Notebook: minibinder variants against a Uma2 family endonuclease

Target, Uma2 family endonuclease from an Armatimonadota bacterium: MTLAENPRTEERFTTWTDWNGYLQILEAFKGRRIKITYDRGALELLTPSWLHESIKRYLAQLLDAACYQKDFDYTPGGSTTFRRQLLDRGLEPDECYFFSHPEQIGDHLTPEEMPPPDLAVEVEISRSSLDRLSIYQALGVPEVWCYSIEHTLRILRLGSDGYRAVKSSSYFPELPPDEVCGFVQLGLRKRSNAMLRAFGEWLARRAP
Starting binder, the first incumbent: MSKEEIKKFFRAFLKFMEELISVLGGNGLFDSLKEFIEHPEDIDVDFEKEDNTVYLTLRHGDLKMEFQVTDDEDLE

Predicted structure:
């Protein structure tokens, strides 16, 4: 059923196509665990490793818990495809979030009508052959989190000259990158409940 | 790379291509893939290993395809 034969490996395949080929690939792989990136003719297929999927899930659990703790309304977008024919580009984040107008996001929107998310999350176990940040920039995504296989987290904010690394998230100023990485690693060692319990206690100690 | 490591990588590549063709079968193949399939003897093949990633690059003229496998075992 899945393409991955070894859950400890991550596979990427890069080739060339056009916009219509990209749409055909998206339809053909619908419902499969394949991440698809398209940039002006270049196409990349990614079969994520177990580690990739685990980190993605733990990051989402932490962000969801942080939103709940501070009563911060949102719509989670998951790995929704964002694509624009006029930009000849499309991709799927690992996770994404809508904070500005969460009530306007739903299944009534086509992929082209879907506004860019406020936050996209990227897990980087292997290196993409495509410049995914350039795609996010063209879409106008204000903030991107890049979590590396070395357990570092870069928070990137879109400015006039592209993305730059910042020390603090616009949406989660209470979450220092190193602390987030520590909780993800706790999740990898001790699983979700241990991670979320420690994180919840940590958040409570920081509350006014 | 050892012969065993090369064989393991090629099996992963062949399994990936088999699944890709299976998924695309009802929708046809891209023109770029047709060039590689129709003239396999003209394909330039390049192997490279960098850190925990193995790269296979296939070239035919100006067309390039790349398959890579990243093993996350070395981080433990």
């Amino acid at each position: 059923m899945t393409l991955a034969e070894n859950p400890r490996t991550e596979e990427r395949f890069t080739t060339w196509t056009d916009w219509n080929g990209y749409l055909q690939i998206l339809e053909a792989f619908k419902g499969r665990r394949i991440k698809i990136t398209y940039d002006r003719g270049a196409l990349e297929l990614l079969t994520p490793s177990w580690l990739h999927e685990s980190i993605k899930r733990y990051l989402a659990q932490l962000l969801d818990a942080a939103c709940y703790q501070k009563d911060f309304d949102y719509t989670p977008g998951g790995s929704t495809t964002f694509r624009r024919q006029l930009l000849d580009r499309g991709l799927e984040p690992d996770e994404c979030y809508f904070f500005s107008h969460p009530e306007q996001i739903g299944d009534h929107l086509t992929p082209e009508e879907m506004p860019p998310p406020d936050l996209a999350v990227e897990v980087e176990i292997s290196r993409s052959s495509l410049d995914r940040l350039s795609i996010y920039q063209a879409l106008g995504v204000p903030e991107v989190w890049c979590y590396s296989i070395e357990h570092t987290l870069r928070i990137l904010r879109l400015g006039s000259d592209g993305y730059r690394a910042v020390k603090s998230s616009s949406y989660f100023p209470e979450l220092p990158p190193d602390e987030v990485c520590g909780f993800v690693q706790l999740g990898l060692r001790k699983r979700s409940n241990a991670m979320l319990r420690a994180f919840g206690e940590w958040l409570a100690r920081r509350a006014p | 790379m050892s012969k065993e490591e090369i064989k393991k990588f090629f099996r992963a590549f062949l399994k990936f291509m088999e699944e890709l063709i299976s998924v695309l079968g009802g929708n046809g193949l891209f023109d770029s893939l047709k060039e590689f399939i129709e003239h396999p003897e003209d394909i330039d093949v390049d192997f490279e290993k960098e850190d925990n990633t193995v790269y296979l690059t296939l070239r035919h003229g100006d067309l390039k395809m790349e398959f890579q496998v990243t093993d996350d075992e070395d981080l433990e």

Every structure and outcome below is computed, not measured in an assay, and whether any of these designs really binds is unknown.

Trial 1. The substitution is E73S, in the loop near the binder's C-terminus. E73 rests against target R8 and forms a salt bridge with it. Relative to the incumbent, E73S is not predicted to alter the association with the target, and the incumbent stays. S73 still touches R8, but a neutral serine cannot keep the salt bridge. That one charge pair is probably not decisive here.

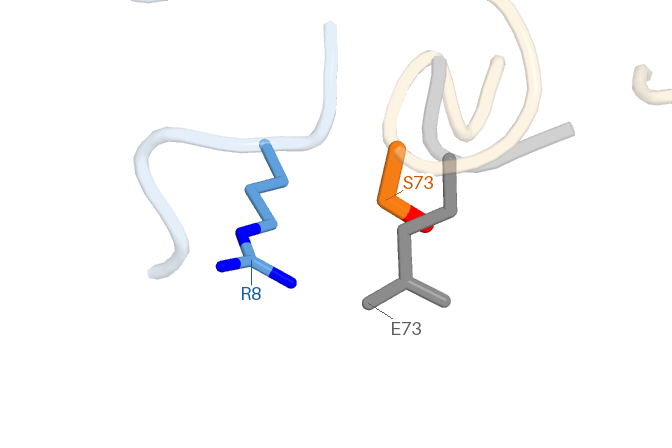
E73S beside target R8, with the old side chain gray, the new one orange and the target blue. Dashes in these pictures mark polar contacts in a single prediction; only those that persist from model to model count as bonds in the text.

Trial 2. This variant joins F30I + D71E. F30, in helix 2, sits against target I25; D71, in strand 3, sits against target T9. Once both are made, the predicted interaction is preserved as in the incumbent, which is retained. I30 has no steady contact with the target, E71 only grazes R8 and T9, and the unchanged E73 loses its hold on R8. The contacts look poorer, yet the prediction does not move; they do not explain why.

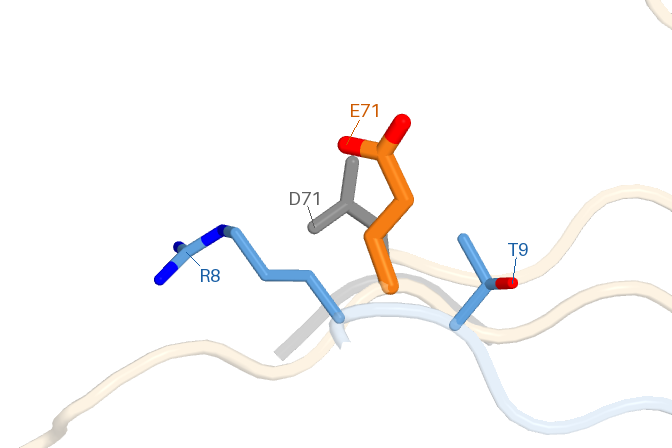
D71E beside target R8 and T9.

Trial 3. Three substitutions come together: F16A + F67A + L75F. F16, in helix 1, contacts target L3, F13 and L45. F67, in strand 3, contacts target E11 and F13, and L75, in the C-terminal loop, contacts target I149. The F16A + F67A + L75F variant — drop; predicted to bind the target far worse. The model no longer places the binder with confidence, so no new contacts can be read. Losing two large aromatic side chains is a likely contributor, though the shares cannot be separated.

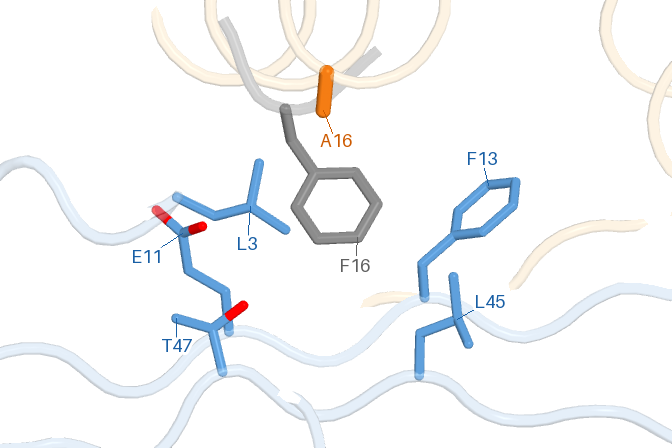
F16A, laid onto the earlier design's pose, near target L3, E11, F13, L45 and T47.

Trial 4. The variant is E66I + L75Y. E66, in strand 3, makes a backbone hydrogen bond with target T14 and another hydrogen bond to target S129; L75 rests against target I149. Relative to the incumbent, E66I + L75Y is predicted to strengthen the association with the target, and it becomes the incumbent. I66 keeps the backbone bond to T14 but gives up S129, while Y75 reaches both I149 and E150. The larger tyrosine may help by covering more surface, but the pair does not show which substitution matters.

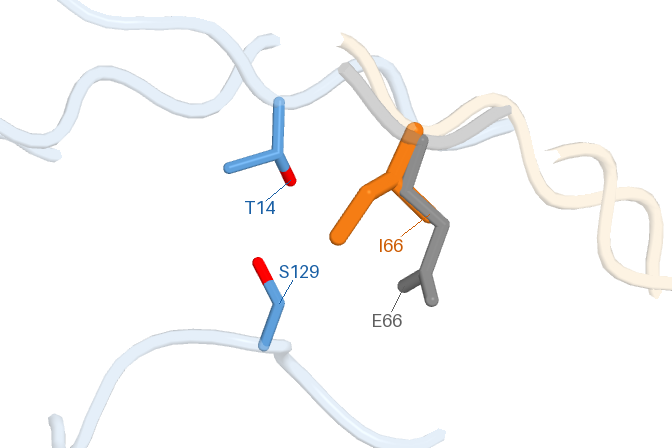
E66I beside target T14 and S129.

Trial 5. Next is A12Y + F16M + Q68Y. A12, in helix 1, only brushes target E11. F16 contacts target L3, F13 and L45. Q68, in strand 3, pairs through its backbone with target R12, and its side chain rests on R12 and hydrogen-bonds to the backbone of R127. Once all three are made, the interaction with the target is predicted to be severely undermined; the incumbent stays. No trustworthy pose emerges. Tyrosine is bulkier than glutamine and lacks its amide, which may cost the R127 bond, but the other two changes may be equally to blame.

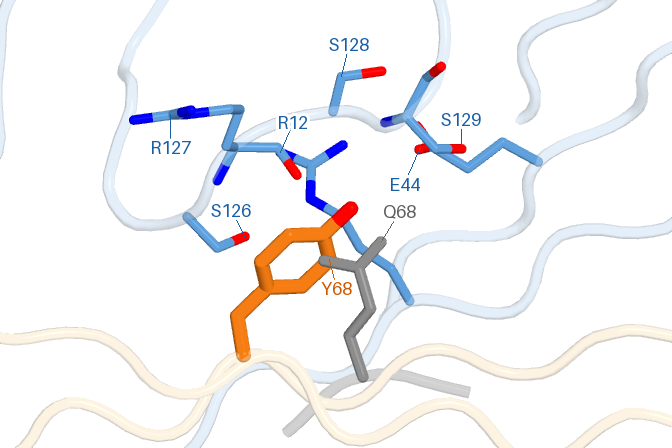
Q68Y, laid onto the earlier design's pose, near target R12, E44, S126, R127, S128 and S129.

Trial 6. The single substitution is L24F, in helix 1, where L24 sits against target I25. The L24F variant — drop; predicted to bind the target worse. F24 touches I25, A28 and F29, and the binder's F30 regains I25, while E19 leaves target L3. More contact thus accompanies a poorer prediction. The larger ring may fit less comfortably, but the contacts do not show this.

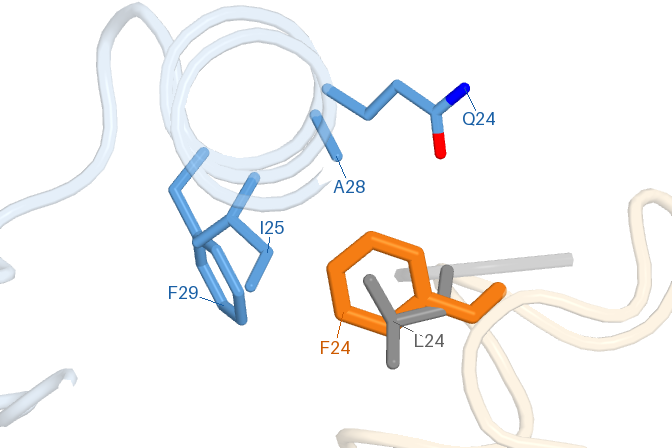
L24F near target Q24, I25, A28 and F29.

Trial 7. Here L20K joins E76D. L20, in helix 1, lies against target F13 and F29; E76, the last residue, forms a salt bridge with target R8. Relative to the incumbent, L20K + E76D is predicted to weaken the association with the target greatly, so it is not carried forward. K20 leaves F13 and touches F29 and I34, while the shorter D76 loses R8 and merely grazes L188. A charged lysine among nonpolar target residues is a plausible cause, though E76D clouds the reading.

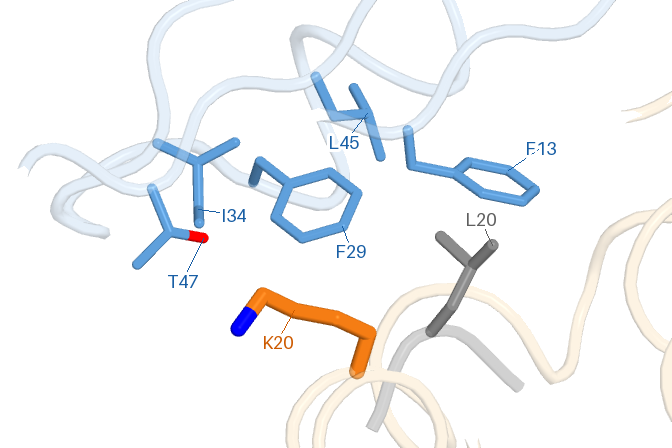
L20K near target F13, F29, I34, L45 and T47.

Trial 8. Both substitutions, E73D + E76A, fall in the C-terminal loop. In the incumbent, E73 touches target R8 and E76 holds the salt bridge to it. Once they are made, the interaction is predicted to be preserved as in the incumbent, which remains. D73 takes over the salt bridge with R8, and A76 only skims R8 and L51. A negative charge still meets the arginine, which may be why little changes.

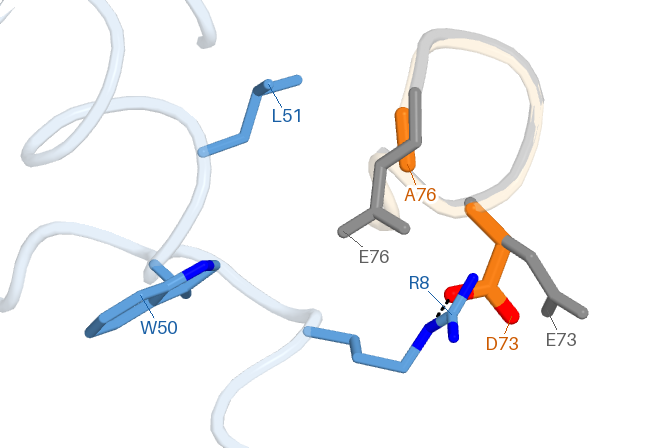
E73D and E76A near target R8, W50 and L51.

Trial 9. The variant is I66L + D72F. I66 makes its backbone bond with target T14. D72, in the C-terminal loop, makes a backbone bond with target R8, touches R8 and L51, and hydrogen-bonds to S49. The I66L + D72F variant — no predicted gain, no predicted loss; the incumbent stays. Both backbone bonds survive. F72 spreads over target E10, S49, L51, I125 and I149, but the S49 hydrogen bond goes and Y75 loses E150. The new nonpolar contact may simply offset these losses.

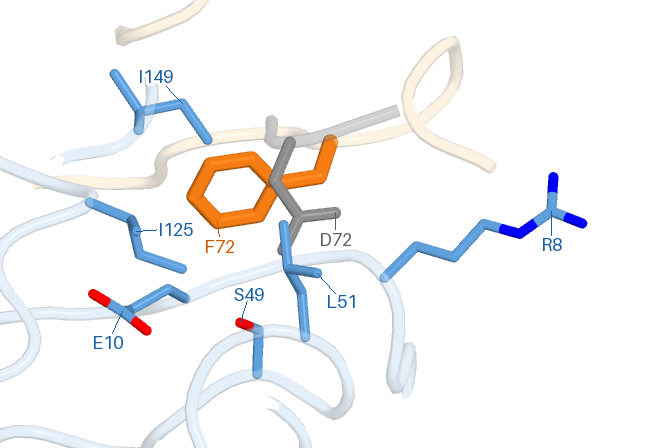
D72F near target R8, E10, S49, L51, I125 and I149.

Trial 10. Three substitutions are made: K64S + F67R + D72N. K64, in strand 3, rests on target W16; F67 contacts E11 and F13; D72 holds R8, L51 and S49 as before. Relative to the incumbent, K64S + F67R + D72N is predicted to weaken the association with the target greatly, and it is set aside. The binder shifts on the target. S64 hydrogen-bonds with T14, R67 gains a salt bridge with E11 but loses F13, and N72 has no steady contact. The new charge pair evidently does not compensate for the combined changes.

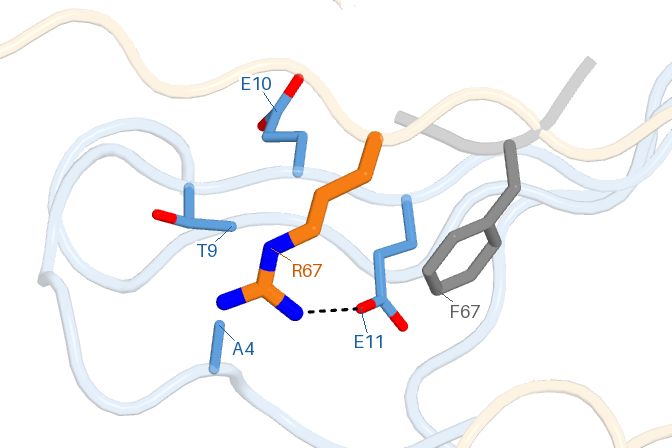
F67R near target A4, T9, E10 and E11, with the old binder laid onto the new pose.

Trial 11. E19Q is a lone substitution in helix 1, where E19 sits against target M1 and L3. Once E19Q is made, the interaction with the target is predicted to be preserved as in the incumbent, which stays. Q19 touches T2 instead. The side chains are similar in size, and E19 has no salt bridge in the incumbent, so removing its charge probably costs little.

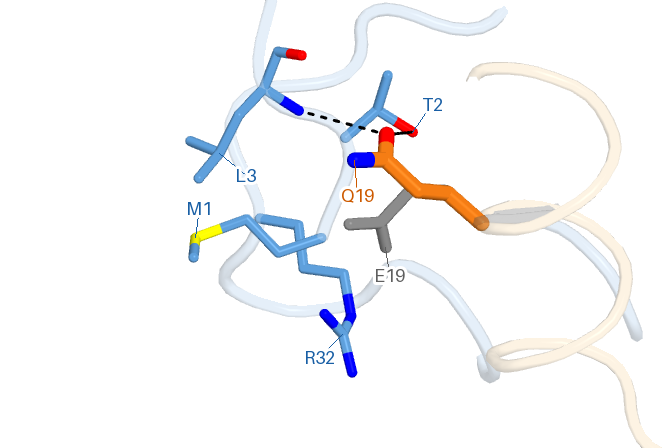
E19Q near target M1, T2, L3 and R32.

Trial 12. F67G tests strand 3 alone; F67 lies against target E11 and F13. The F67G variant — drop; predicted to bind the target worse. G67 merely grazes R12 and F13. Several helix 1 contacts rearrange too, with K15 exchanging target E5 for M1. Glycine has no side chain to replace the aromatic surface, which likely accounts for much of the loss.

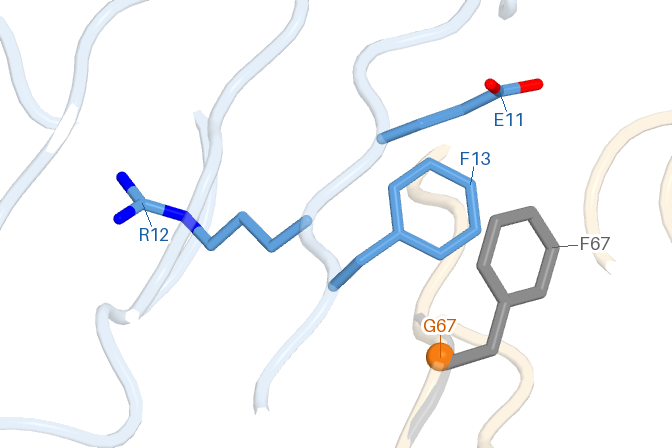
F67G near target E11, R12 and F13.

Trial 13. This variant pairs F16L + V69T. F16 contacts target L3, F13 and L45; V69, in strand 3, sits against target T9. Relative to the incumbent, F16L + V69T is predicted to weaken the association with the target, and the incumbent stays. L16 keeps F13 and gains M1 but loses L3 and L45, while T69 only skims T9, E10 and E11. E19 gains a salt bridge with target R32, without rescuing the prediction. Leucine's smaller, non-aromatic side chain may matter, but V69T could contribute.

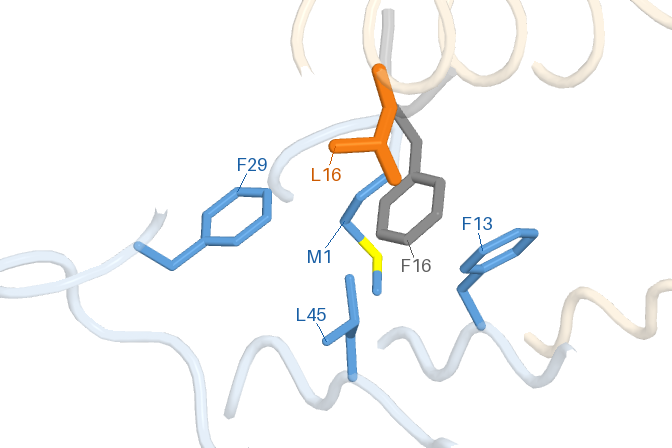
F16L near target M1, F13, F29 and L45, with the old binder laid onto the new pose.

Trial 14. I66A stands alone. I66, in strand 3, meets the target through its backbone bond with T14. Once I66A is made, the interaction with the target is predicted to be strengthened, and this variant becomes the incumbent. A66 keeps the same bond. Elsewhere, L24 gains target F29 and L63 gains target W16. The smaller side chain may let its neighbours settle better, though the contacts do not prove it.

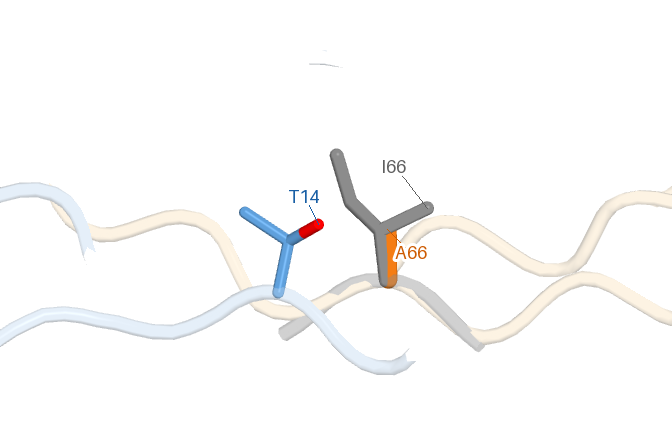
I66A beside target T14.

Trial 15. The variant is L29F + V54L. L29, in helix 2, rests against target T15 and I25; V54, in strand 2, has no steady target contact. The L29F + V54L variant — drop; predicted to bind the target worse. F29 touches the same two residues, and L54 still touches nothing steadily. The contacts do not explain the loss, and either substitution could be responsible.

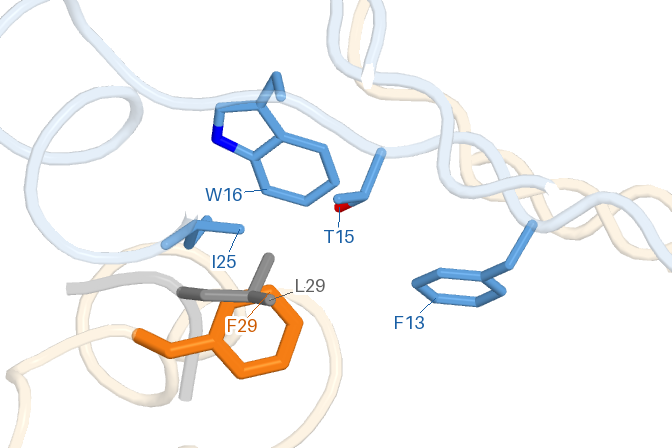
L29F near target F13, T15, W16 and I25.

Trial 16. N27T is a single substitution in the loop between helices 1 and 2, where N27 only grazes target Q24. Relative to the incumbent, N27T is predicted to weaken the association with the target greatly, and the incumbent stays. T27 grazes Q24 as before, while K15 loses target E5 and L63 loses W16. So slight a direct contact cannot account for so large a drop; the reason remains unclear.

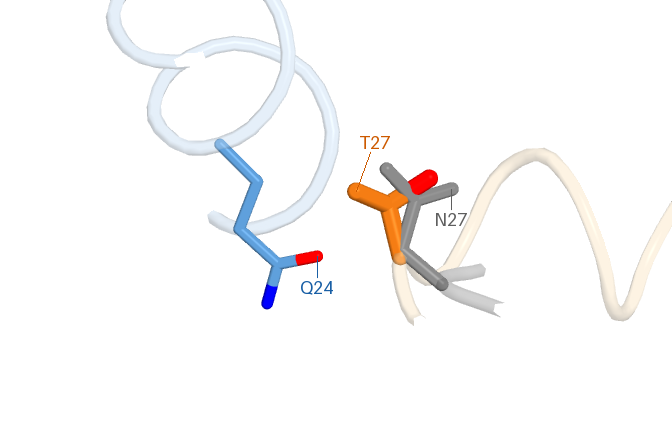
N27T beside target Q24.

Trial 17. Now N27T + L29F + D72L are made together. N27 grazes target Q24, L29 contacts T15 and I25, and D72 has its backbone bond with R8, contacts with R8, L51 and I125, and a hydrogen bond to S49. Once all three are made, the interaction with the target is predicted to be strengthened, and the variant becomes the incumbent. T27 loses Q24, F29 keeps T15 and I25, and L72 keeps everything but the S49 bond. L33 gains target W16. Leucine suits nonpolar L51 and I125, but the benefit belongs to the set, since no variant isolates D72L.

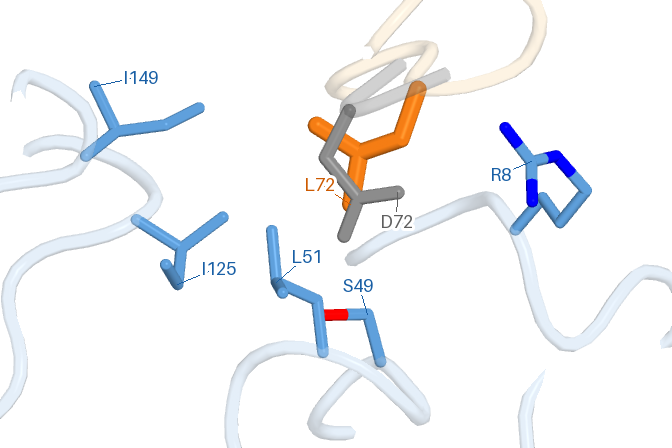
D72L near target R8, S49, L51, I125 and I149.

The overall best is this variant, predicted to bind far better than the starting design. It carries N27T, L29F, E66A, D72L and L75Y.

Final binder: MSKEEIKKFFRAFLKFMEELISVLGGTGFFDSLKEFIEHPEDIDVDFEKEDNTVYLTLRHGDLKMAFQVTDLEDYE

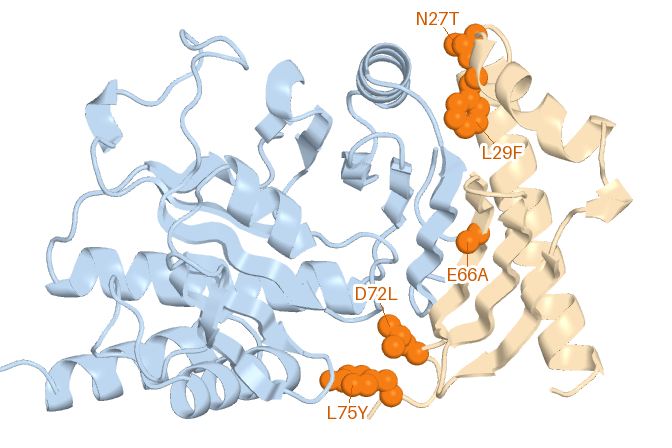
The whole final complex, target pale blue and binder pale orange, with side chains that differ from the start as orange spheres.

What this target wants, as far as the predictions go, is a nonpolar helix face and a well-paired strand. On helix 1, F16, L20 and L24 meet target F13, L45, I25 and F29. The predictions favor keeping phenylalanine at 16 and leucine at 20, though every change there came in company; L24F loses on its own. In strand 3, F67 should stay large and aromatic: glycine alone weakens the prediction, and alanine and arginine fail within larger sets. Q68 is best left alone, with the same caution about grouped changes. Position 66 needs its backbone bond to T14 more than a large side chain, and alanine is favored over isoleucine. In the C-terminal loop, leucine at 72 and tyrosine at 75 appear in improved sets, while an acid at 73 can pair with R8 but is not strictly required. Avoid putting charge into the nonpolar patch, and avoid judging N27T or L29F out of context: each appears in a losing variant, yet both belong to the best one.